Client: A phenylalanine stands out at this site on an orphan protein from Pseudoalteromonas: both helices of my 65-residue minibinder meet around it.

The target sequence is: MNKLYYLLVLFLPVVTSAETLTPELFFAKVKLQETTISYTKSMETCFEHTPRVTPSQLEIDKLETELVVDAVYYLHYVALNHCMKDEYIRFLSAVNYYNSLVNRDEWLEVDSFVISALEEEVRGEFEFKQLPEAVQQHFLQLDILKTPFDAATLVMELRGDL

The starting binder is: DEKKEELLELLEKLMKRLEKREEELIKALEERGGDNGKETAAILRRIFRYRKSPFAAPAVVLARL

The predicted pose of the binder on its target:
């Protein structure tokens, strides 16, 4: 038996034990379902079929590998966030609305995941902003890095591990 | 209910596929030995850690609804 089915069974009784479904709570749950669907599908699109980018496509003549890796790491993050941004914002809004209608002990607790993502974004941006200005501008104009791409394979190629 | 189950299966399938590829890459880099492979593995762990956060949040919602 897998863990997800066990969790689903447990949540069915919780739904039926919610004493009253107001129109607002009903719509909040519908909106939660709709935004969770769209966000989950955007993850499939944004994470699964990422094109390969090769070092030659970066036009990085004579740049130190560490600088390129820092830029690639940050811009991979930026591209993923941009790809999912609308769906993610709608999802978080739906969570916040639902939480506003229920007691605190019934809140959907997603803040830890948001905080973890923010910490990585801040660290990546800090590292990118330490790069020489010309290097920053070079990478920011590369269209191939503005949509999700296979950053792991690129980093391995840059470091000579392929 | 049927859509919910399909979404949980999609999310689980995506997470498993990505985690399997990530684990295979990390193991290969660390098992090659040498400082270079381990340094690359550390960089990849940062890349992969960021990606896990988006999957965890919708799983919480689906489990509670």
């Amino acid at each position: 038996m897998n863990k997800l089915y066990y969790l689903l069974v447990l949540f069915l009784p919780v739904v039926t034990s919610a004493e009253t479904l107001t129109p607002e709570l009903f719509f909040a749950k519908v909106k939660l379902q709709e935004t969770t669907i769209s966000y989950t599908k955007s993850m499939e699109t944004c994470f699964e079929h990422t094109p390969r980018v090769t070092p030659s496509q970066l036009e990085i003549d004579k740049l130190e590998t560490e600088l390129v890796v820092d830029a690639v790491y940050y811009l991979h993050y930026v591209a993923l966030n941009h790809c999912m941004k609308d769906e993610y914002i709608r999802f978080l809004s739906a969570v916040n609305y639902y939480n506003s209608l229920v007691n605190r002990d019934e809140w959907l607790e997603v803040d830890s995941f948001v905080i973890s993502a923010l910490e990585e974004e801040v660290r990546g941006e800090f590292e990118f902003k330490q790069l020489p200005e010309a290097v920053q501008q070079h990478f920011l104009q590369l269209d191939i890095l503005k949509t999700p791409f296979d950053a792991a394979t690129l980093v391995m190629e840059l470091r000579g591990d392929l | 209910d049927e859509k919910k189950e399909e979404l949980l299966e999609l999310l689980e399938k995506l997470m498993k596929r990505l985690e399997k590829r990530e684990e295979e890459l990390i193991k290969a880099l660390e098992e090659r030995g040498g400082d270079n492979g381990k340094e690359t593995a550390a960089i990849l762990r940062r890349i992969f850690r960021y990606r896990k956060s988006p999957f965890a949040a919708p799983a919480v919602v689906l489990a509670r609804l």

Consultant: That is target F47. The binder's first helix runs past it from target I37 to M156, and the second returns past target Y73 toward F91. All structures and binding outcomes here are computational estimates, and none has been measured.

Client: Would L to D at position 18, L to V at position 25 and N to E at position 36 be expected to raise or lower binding?

Consultant: Lower it sharply, most likely. In the first helix, L18 rests on target F47 and L25 on M156, while loop residue N36 hydrogen-bonds to target R159 and D161. The variant has no reliable pose, and the blame cannot be divided.

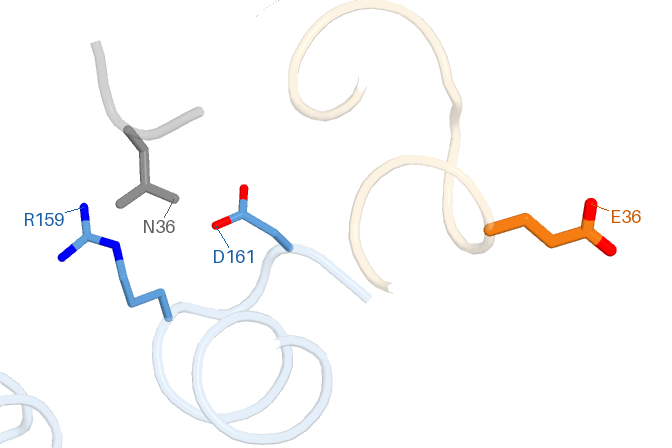
N to E at position 36, overlaid on the earlier pose near target R159 and D161, with the old side chain gray, the new orange and target residues blue. Here and below, any dashes link polar atoms that lie close in one sampled model; a bond that most other predictions lack is treated as absent in the text.

Client: With R to L at position 21, does the binder hold on any differently?

Consultant: Yes, its predicted hold weakens. In the first helix, R21 forms a salt bridge with target D150 and a hydrogen bond to T153. Leucine can make neither and finds no lasting partner, which probably explains the loss.

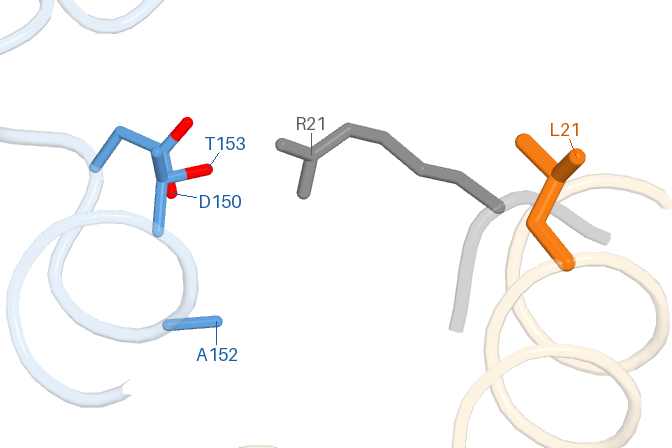
R to L at position 21, beside target D150 and T153.

Client: Does Y to S at position 50 make the association less stable?

Consultant: No, predicted stability is about the same. This second-helix tyrosine touches target Y77, L80 and A117 and hydrogen-bonds to N81. Serine keeps only Y77 and A117, suggesting the ring is dispensable. The start remains the running best.

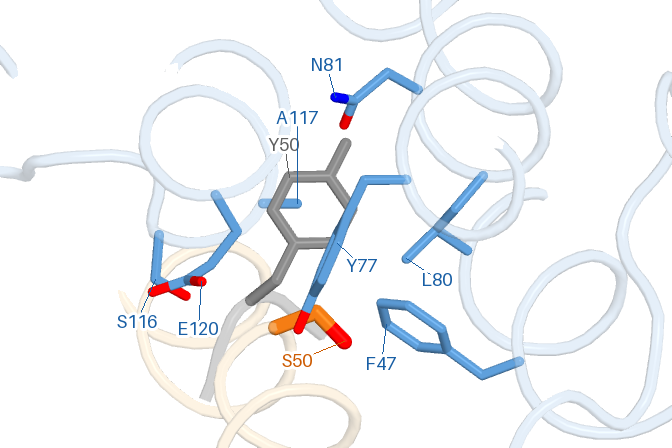
Y to S at position 50, near target Y77, L80, N81 and A117.

Client: Would R to K at position 46 raise or lower binding?

Consultant: Neither; predicted binding is about level, so it is not kept. Both side chains reach from the second helix to target Y73. Lysine loses the salt bridge to target E127 but also escapes the like charge of R123, and these effects may cancel.

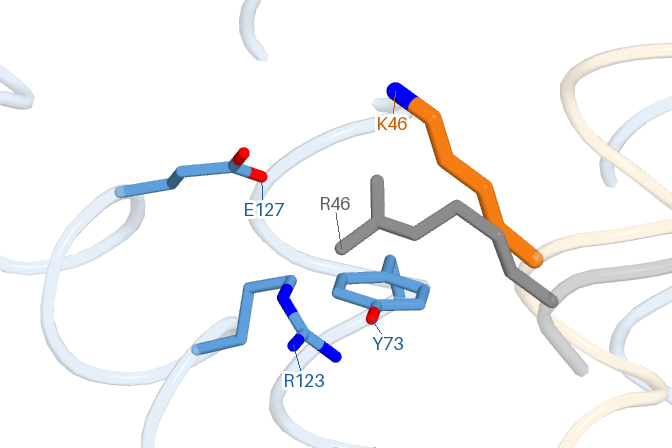
R to K at position 46, near target Y73, R123 and E127.

Client: Do L to F at position 29, R to F at position 46 and L to M at position 62 change the hold?

Consultant: Yes, it is predicted to be far weaker. Originally, L29 lies against target M156 and D161, R46 pairs with target E127, and L62 meets target T36. The new rings may fit poorly, but without a dependable pose that is conjecture.

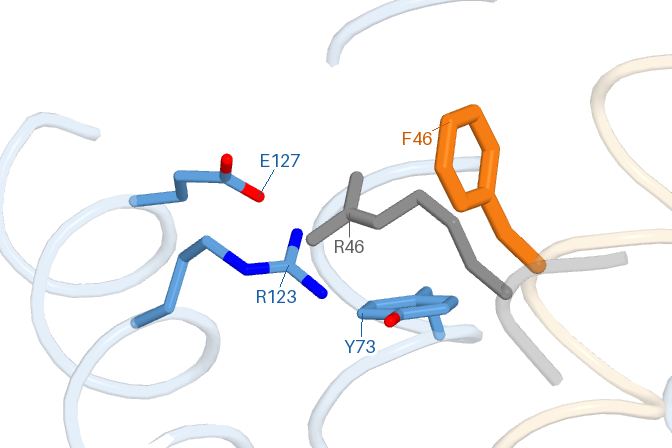
R to F at position 46, with target Y73, R123 and E127.

Client: Does P to A at position 54 destabilize the association?

Consultant: No, it is predicted to become far more stable, and this is the new running best. Alanine keeps proline's contacts with target M43 and F47 but loses M84. Elsewhere, binder L11, R32 and R51 gain target T40, D161 and H76, respectively. The local contacts hardly explain the gain; removing proline's backbone constraint may let the second helix settle better.

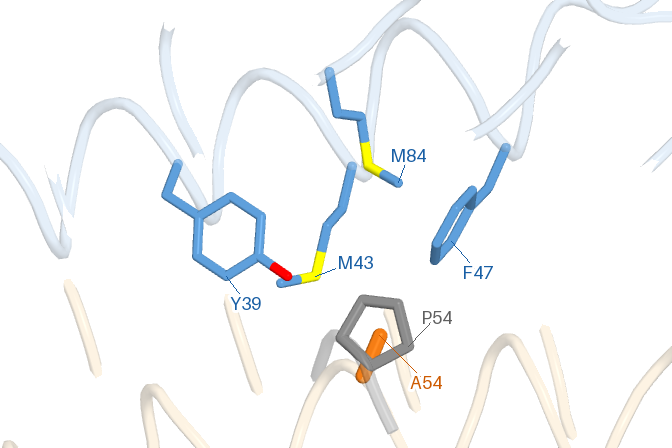
P to A at position 54, among target M43, F47 and M84.

Client: On this running best, would R to K at position 46 raise or lower binding?

Consultant: Lower it, the prediction says. Here R46 bridges to target E120 and E127, and its side chain hydrogen-bonds to Y73. Lysine still touches Y73 but loses those bonds, so the same replacement seems to have more to lose in this setting.

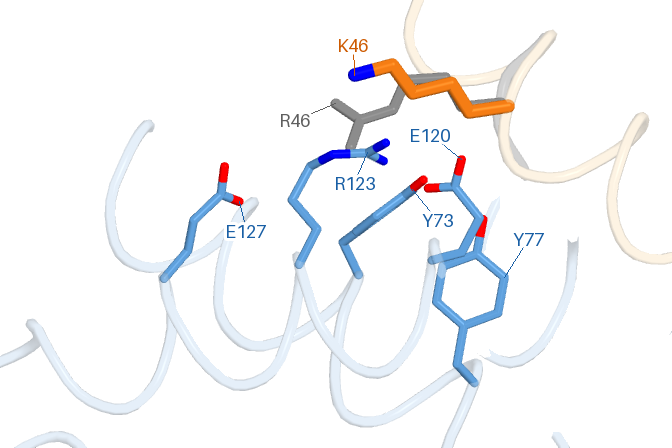
R to K at position 46, near target Y73, E120 and E127.

Client: If we swap in V to F at position 60, is the hold different?

Consultant: Yes, the modelled hold loosens. Late in the second helix, valine sits against target L108, V110 and F113. Phenylalanine adds target E109, but binder L10, R21 and R32 lose contacts, perhaps because the ring shifts the whole binder.

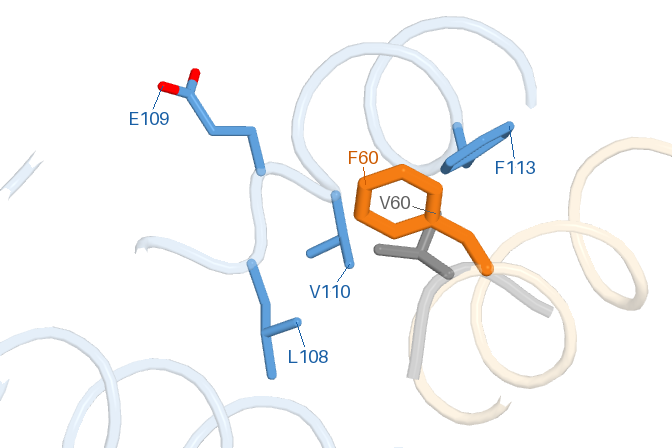
V to F at position 60, against target L108, E109, V110 and F113.

Client: Is the association less stable with D to N at position 1, I to V at position 43 and L to W at position 44?

Consultant: Yes, far less, as computed. The binder's first residue loses its hydrogen bond to target Q33. In the second helix, position 43 trades target V69, V155 and R159 for Y73, while position 44 keeps target A152 but loses V155 and M156. Disturbed hydrophobic packing is a plausible cause.

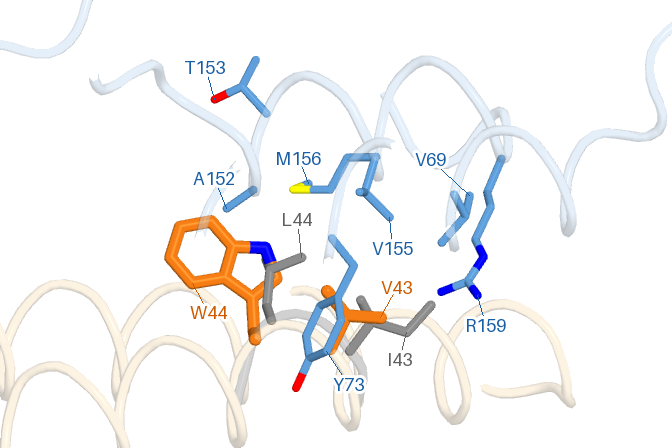
I to V at position 43 and L to W at position 44, near target V69, Y73, A152 and V155.

Client: Which way would E to Q at position 6, T to Q at position 40 and V to L at position 61 move binding?

Consultant: Far down, by prediction. Binder E6 pairs with target K41, binder T40 hydrogen-bonds to target R159 and D161, and binder V61 nestles against target L32, T36 and F91. The variant cannot be placed with confidence, leaving the cause open.

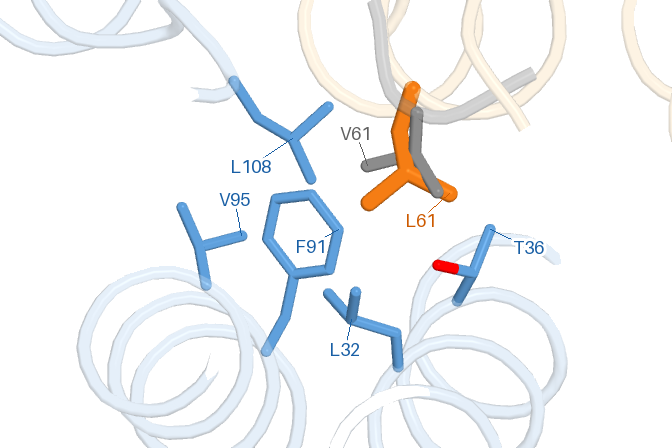
V to L at position 61, with target L32, T36 and F91.

Client: Does the binder hold differently with L to N at position 10, L to F at position 14 and F to A at position 48?

Consultant: Yes, it is expected to hold less well. In the first helix, position 10 leaves target T40 and K41 and only grazes E44, while F14 adds target F47 and E48. Binder position 48 loses target A152. The lost packing may outweigh the new.

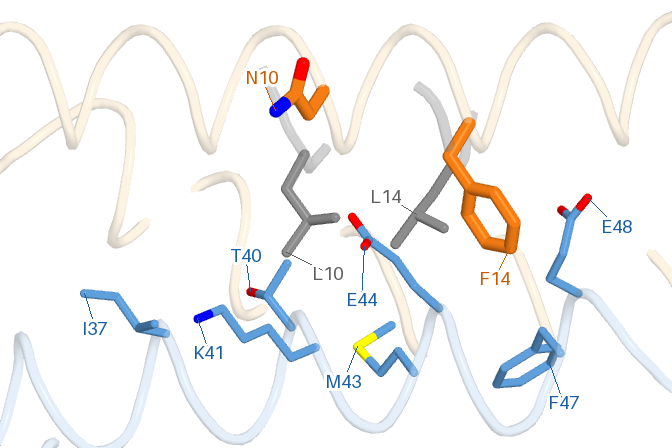
L to F at position 14 and L to N at position 10, along target T40, K41, E44 and F47.

Client: Does I to F at position 43 make the association less stable?

Consultant: Yes, the predicted drop is large. The ring keeps target V69 and V155 and adds Y73 and A151, but leaves R159. Binder N36 also loses its hydrogen bonds to target R159 and D161, suggesting that bulk here displaces the neighboring loop.

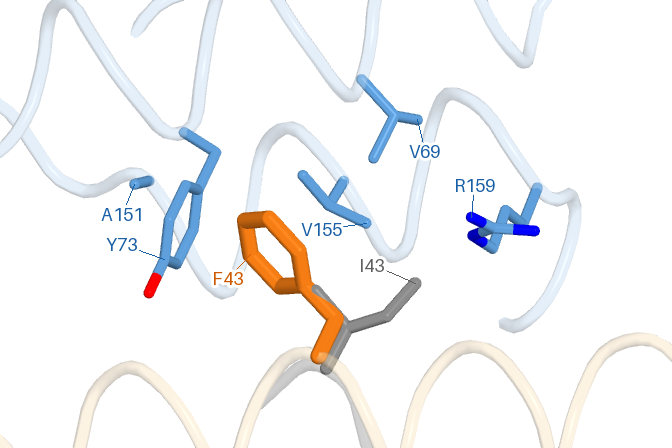
I to F at position 43, among target V69, Y73, V155 and R159.

Client: Would K to W at position 13, R to H at position 21 and I to W at position 47 raise or lower binding?

Consultant: They are expected to lower it. W13 exchanges a salt bridge with target E44 for packing, and H21 loses target D150 and T153. Binder W47 stays against target Y73 and H76 but moves from A151 to A152. The loss at 21 echoes the leucine step, though it is not isolated here.

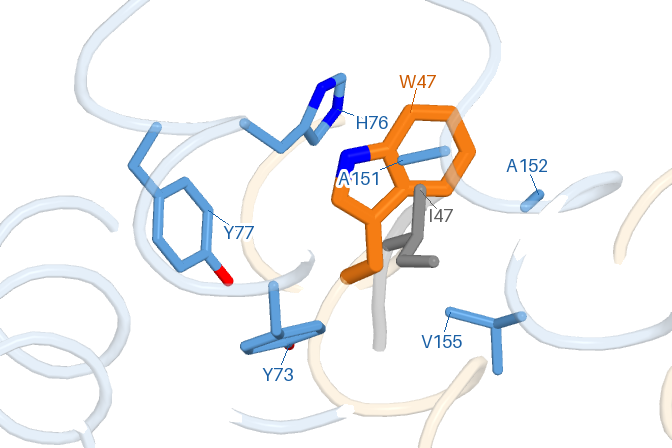
I to W at position 47, near target Y73, H76, A151 and A152.

Client: Do L to P at position 10, R to L at position 17 and R to K at position 51 alter the hold?

Consultant: Yes, the computed hold weakens. P10 loses target T40 and K41 and may distort the first helix. L17 cannot keep arginine's salt bridges to target E44 and E48. K51 retains target F47 and adds L80, but drops the hydrogen bond to H76.

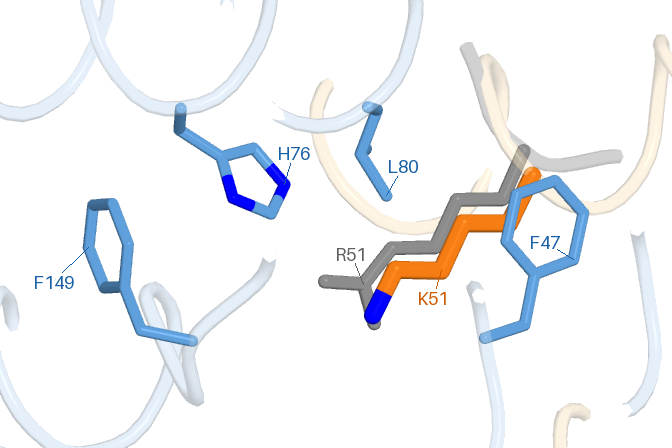
R to K at position 51, beside target F47, H76 and L80.

Client: Does R to Y at position 17 alone destabilize the complex?

Consultant: Yes, greatly, in the prediction. Tyrosine touches target E48 and hydrogen-bonds to the backbone of H49, yet the salt bridges to E44 and E48 vanish. This acidic patch appears to favor a positive charge.

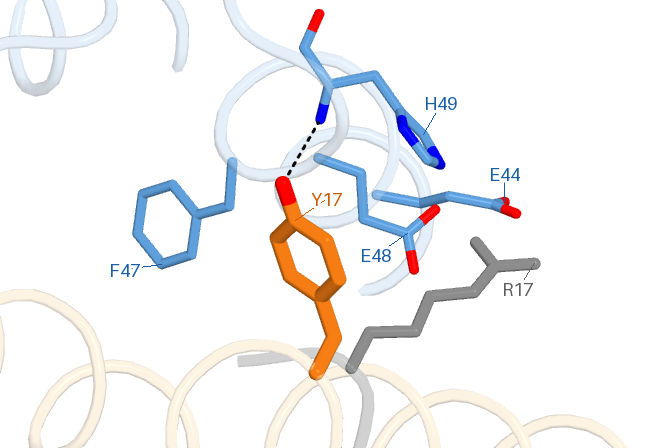
R to Y at position 17, near target E44, E48 and H49.

Client: Would binding rise or fall with L to G at position 14, L to I at position 25 and R to Q at position 64?

Consultant: It is expected to fall. Glycine loses target E44 and may loosen the first helix, while I25 keeps target M156. Near the binder's end, Q64 still touches target L108 but lacks arginine's hydrogen bonds to the backbone of E106 and W107.

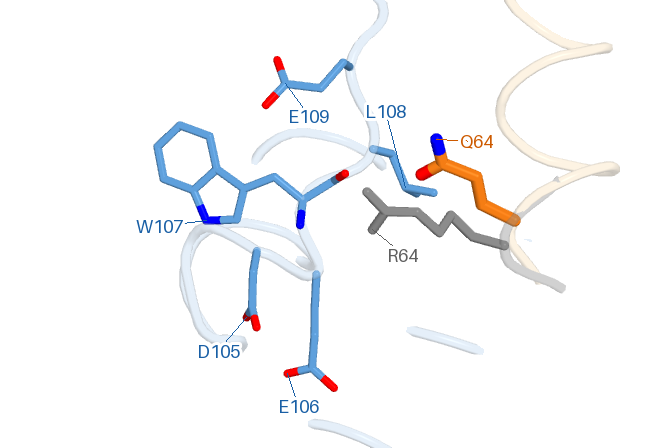
R to Q at position 64, beside target E106, W107 and L108.

Client: What happens to the hold with L to N at position 14, R to E at position 17 and V to L at position 61?

Consultant: It is predicted to weaken greatly. N14 only brushes target E44, E17 loses the salt bridges, and L61 trades target T36 for L108. A negative charge facing the target's glutamates is a likely contributor, consistent with the other replacements at 17.

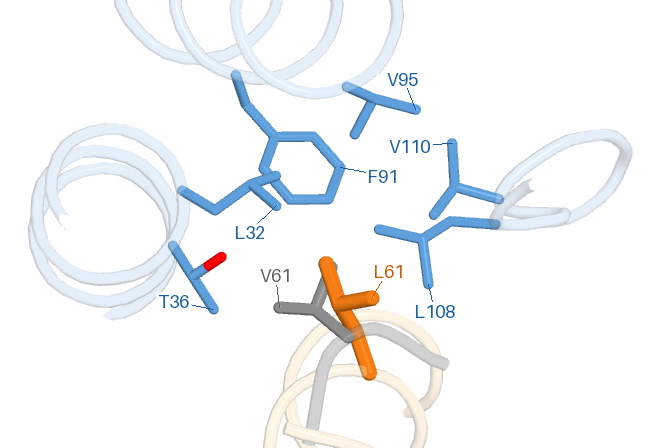
V to L at position 61, among target L32, T36, F91 and L108.

Client: Do L to T at position 11, L to W at position 14 and L to R at position 44 reduce stability?

Consultant: Yes, modelled stability falls steeply. These leucines cover target T40, E44 and the A152, V155 and M156 patch, respectively. Arginine may suit that nonpolar patch badly, but no trustworthy pose emerges to show it.

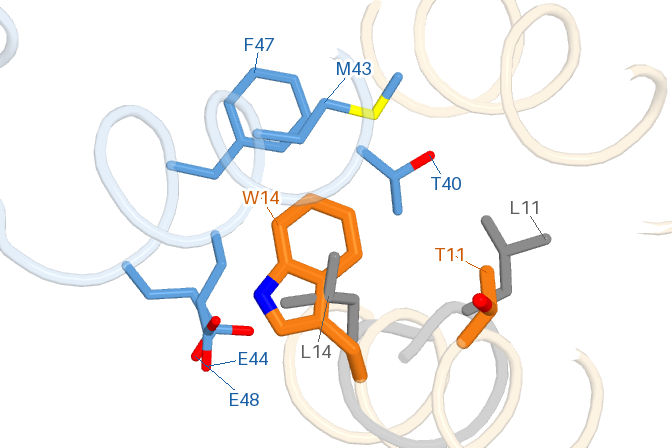
L to W at position 14 and L to T at position 11, overlaid on the earlier pose near target T40 and E44.

Client: Would R to K at position 46, R to M at position 51 and A to E at position 54 raise or lower binding?

Consultant: Raise it, by prediction, so all three are kept. K46 retains target Y73 without its salt bridges. M51 gives up a hydrogen bond to target H76 and packs against F47, H76 and L80. E54 keeps target M43 and F47, reaches M84 and hydrogen-bonds to Y39. Since lysine alone is neutral or harmful, the gain probably comes from position 51, 54 or both.

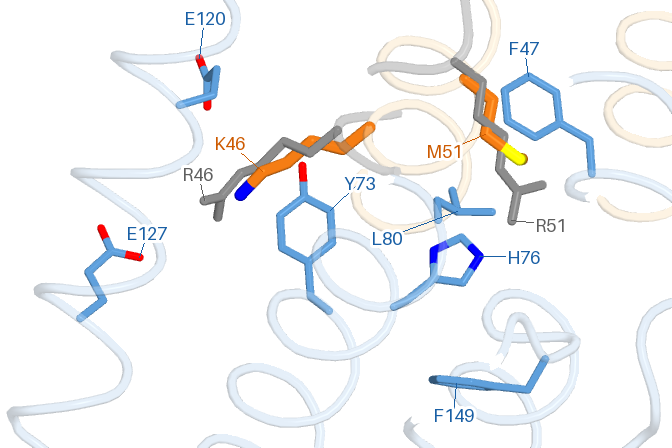
R to K at position 46 and R to M at position 51, near target F47, Y73, H76 and L80.

Client: Which design is best overall?

Consultant: That one, which is predicted to bind far better than the start. It carries K46, M51 and E54: DEKKEELLELLEKLMKRLEKREEELIKALEERGGDNGKETAAILRKIFRYMKSEFAAPAVVLARL

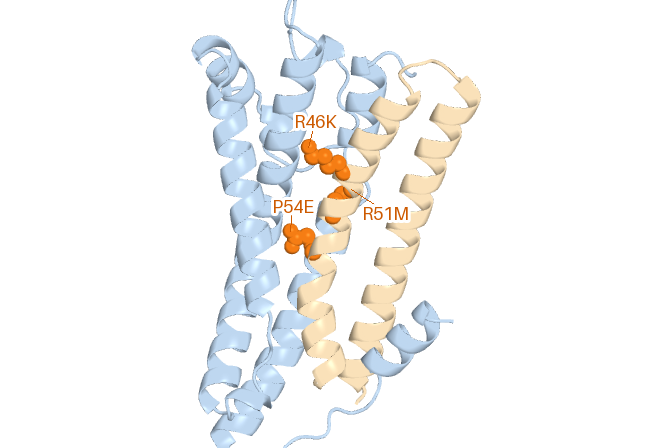
The final complex, with the target pale blue, the binder pale orange and side chains that differ from the start as orange spheres.

Client: What does this target want from a binder?

Consultant: The predictions favor charged anchors on the first helix: arginine at 17 for target E44 and E48, and at 21 for target D150 and T153. On the second, they favor modest hydrophobic side chains, with isoleucine at 43 against target V69 and V155, and valine at 60 against target V110 and F113. Single replacements support each of these.

Around target F47, they favor alanine over proline at 54, and better still glutamate there combined with M51 and K46. Position 50 tolerates serine. Keeping the binder's leucines at 10, 14 and 44 and its polar N36 and T40 looks prudent, though that evidence comes from combined replacements.

They argue against giving up either arginine anchor, or putting phenylalanine at 43 or 60, where extra local contact comes with losses elsewhere.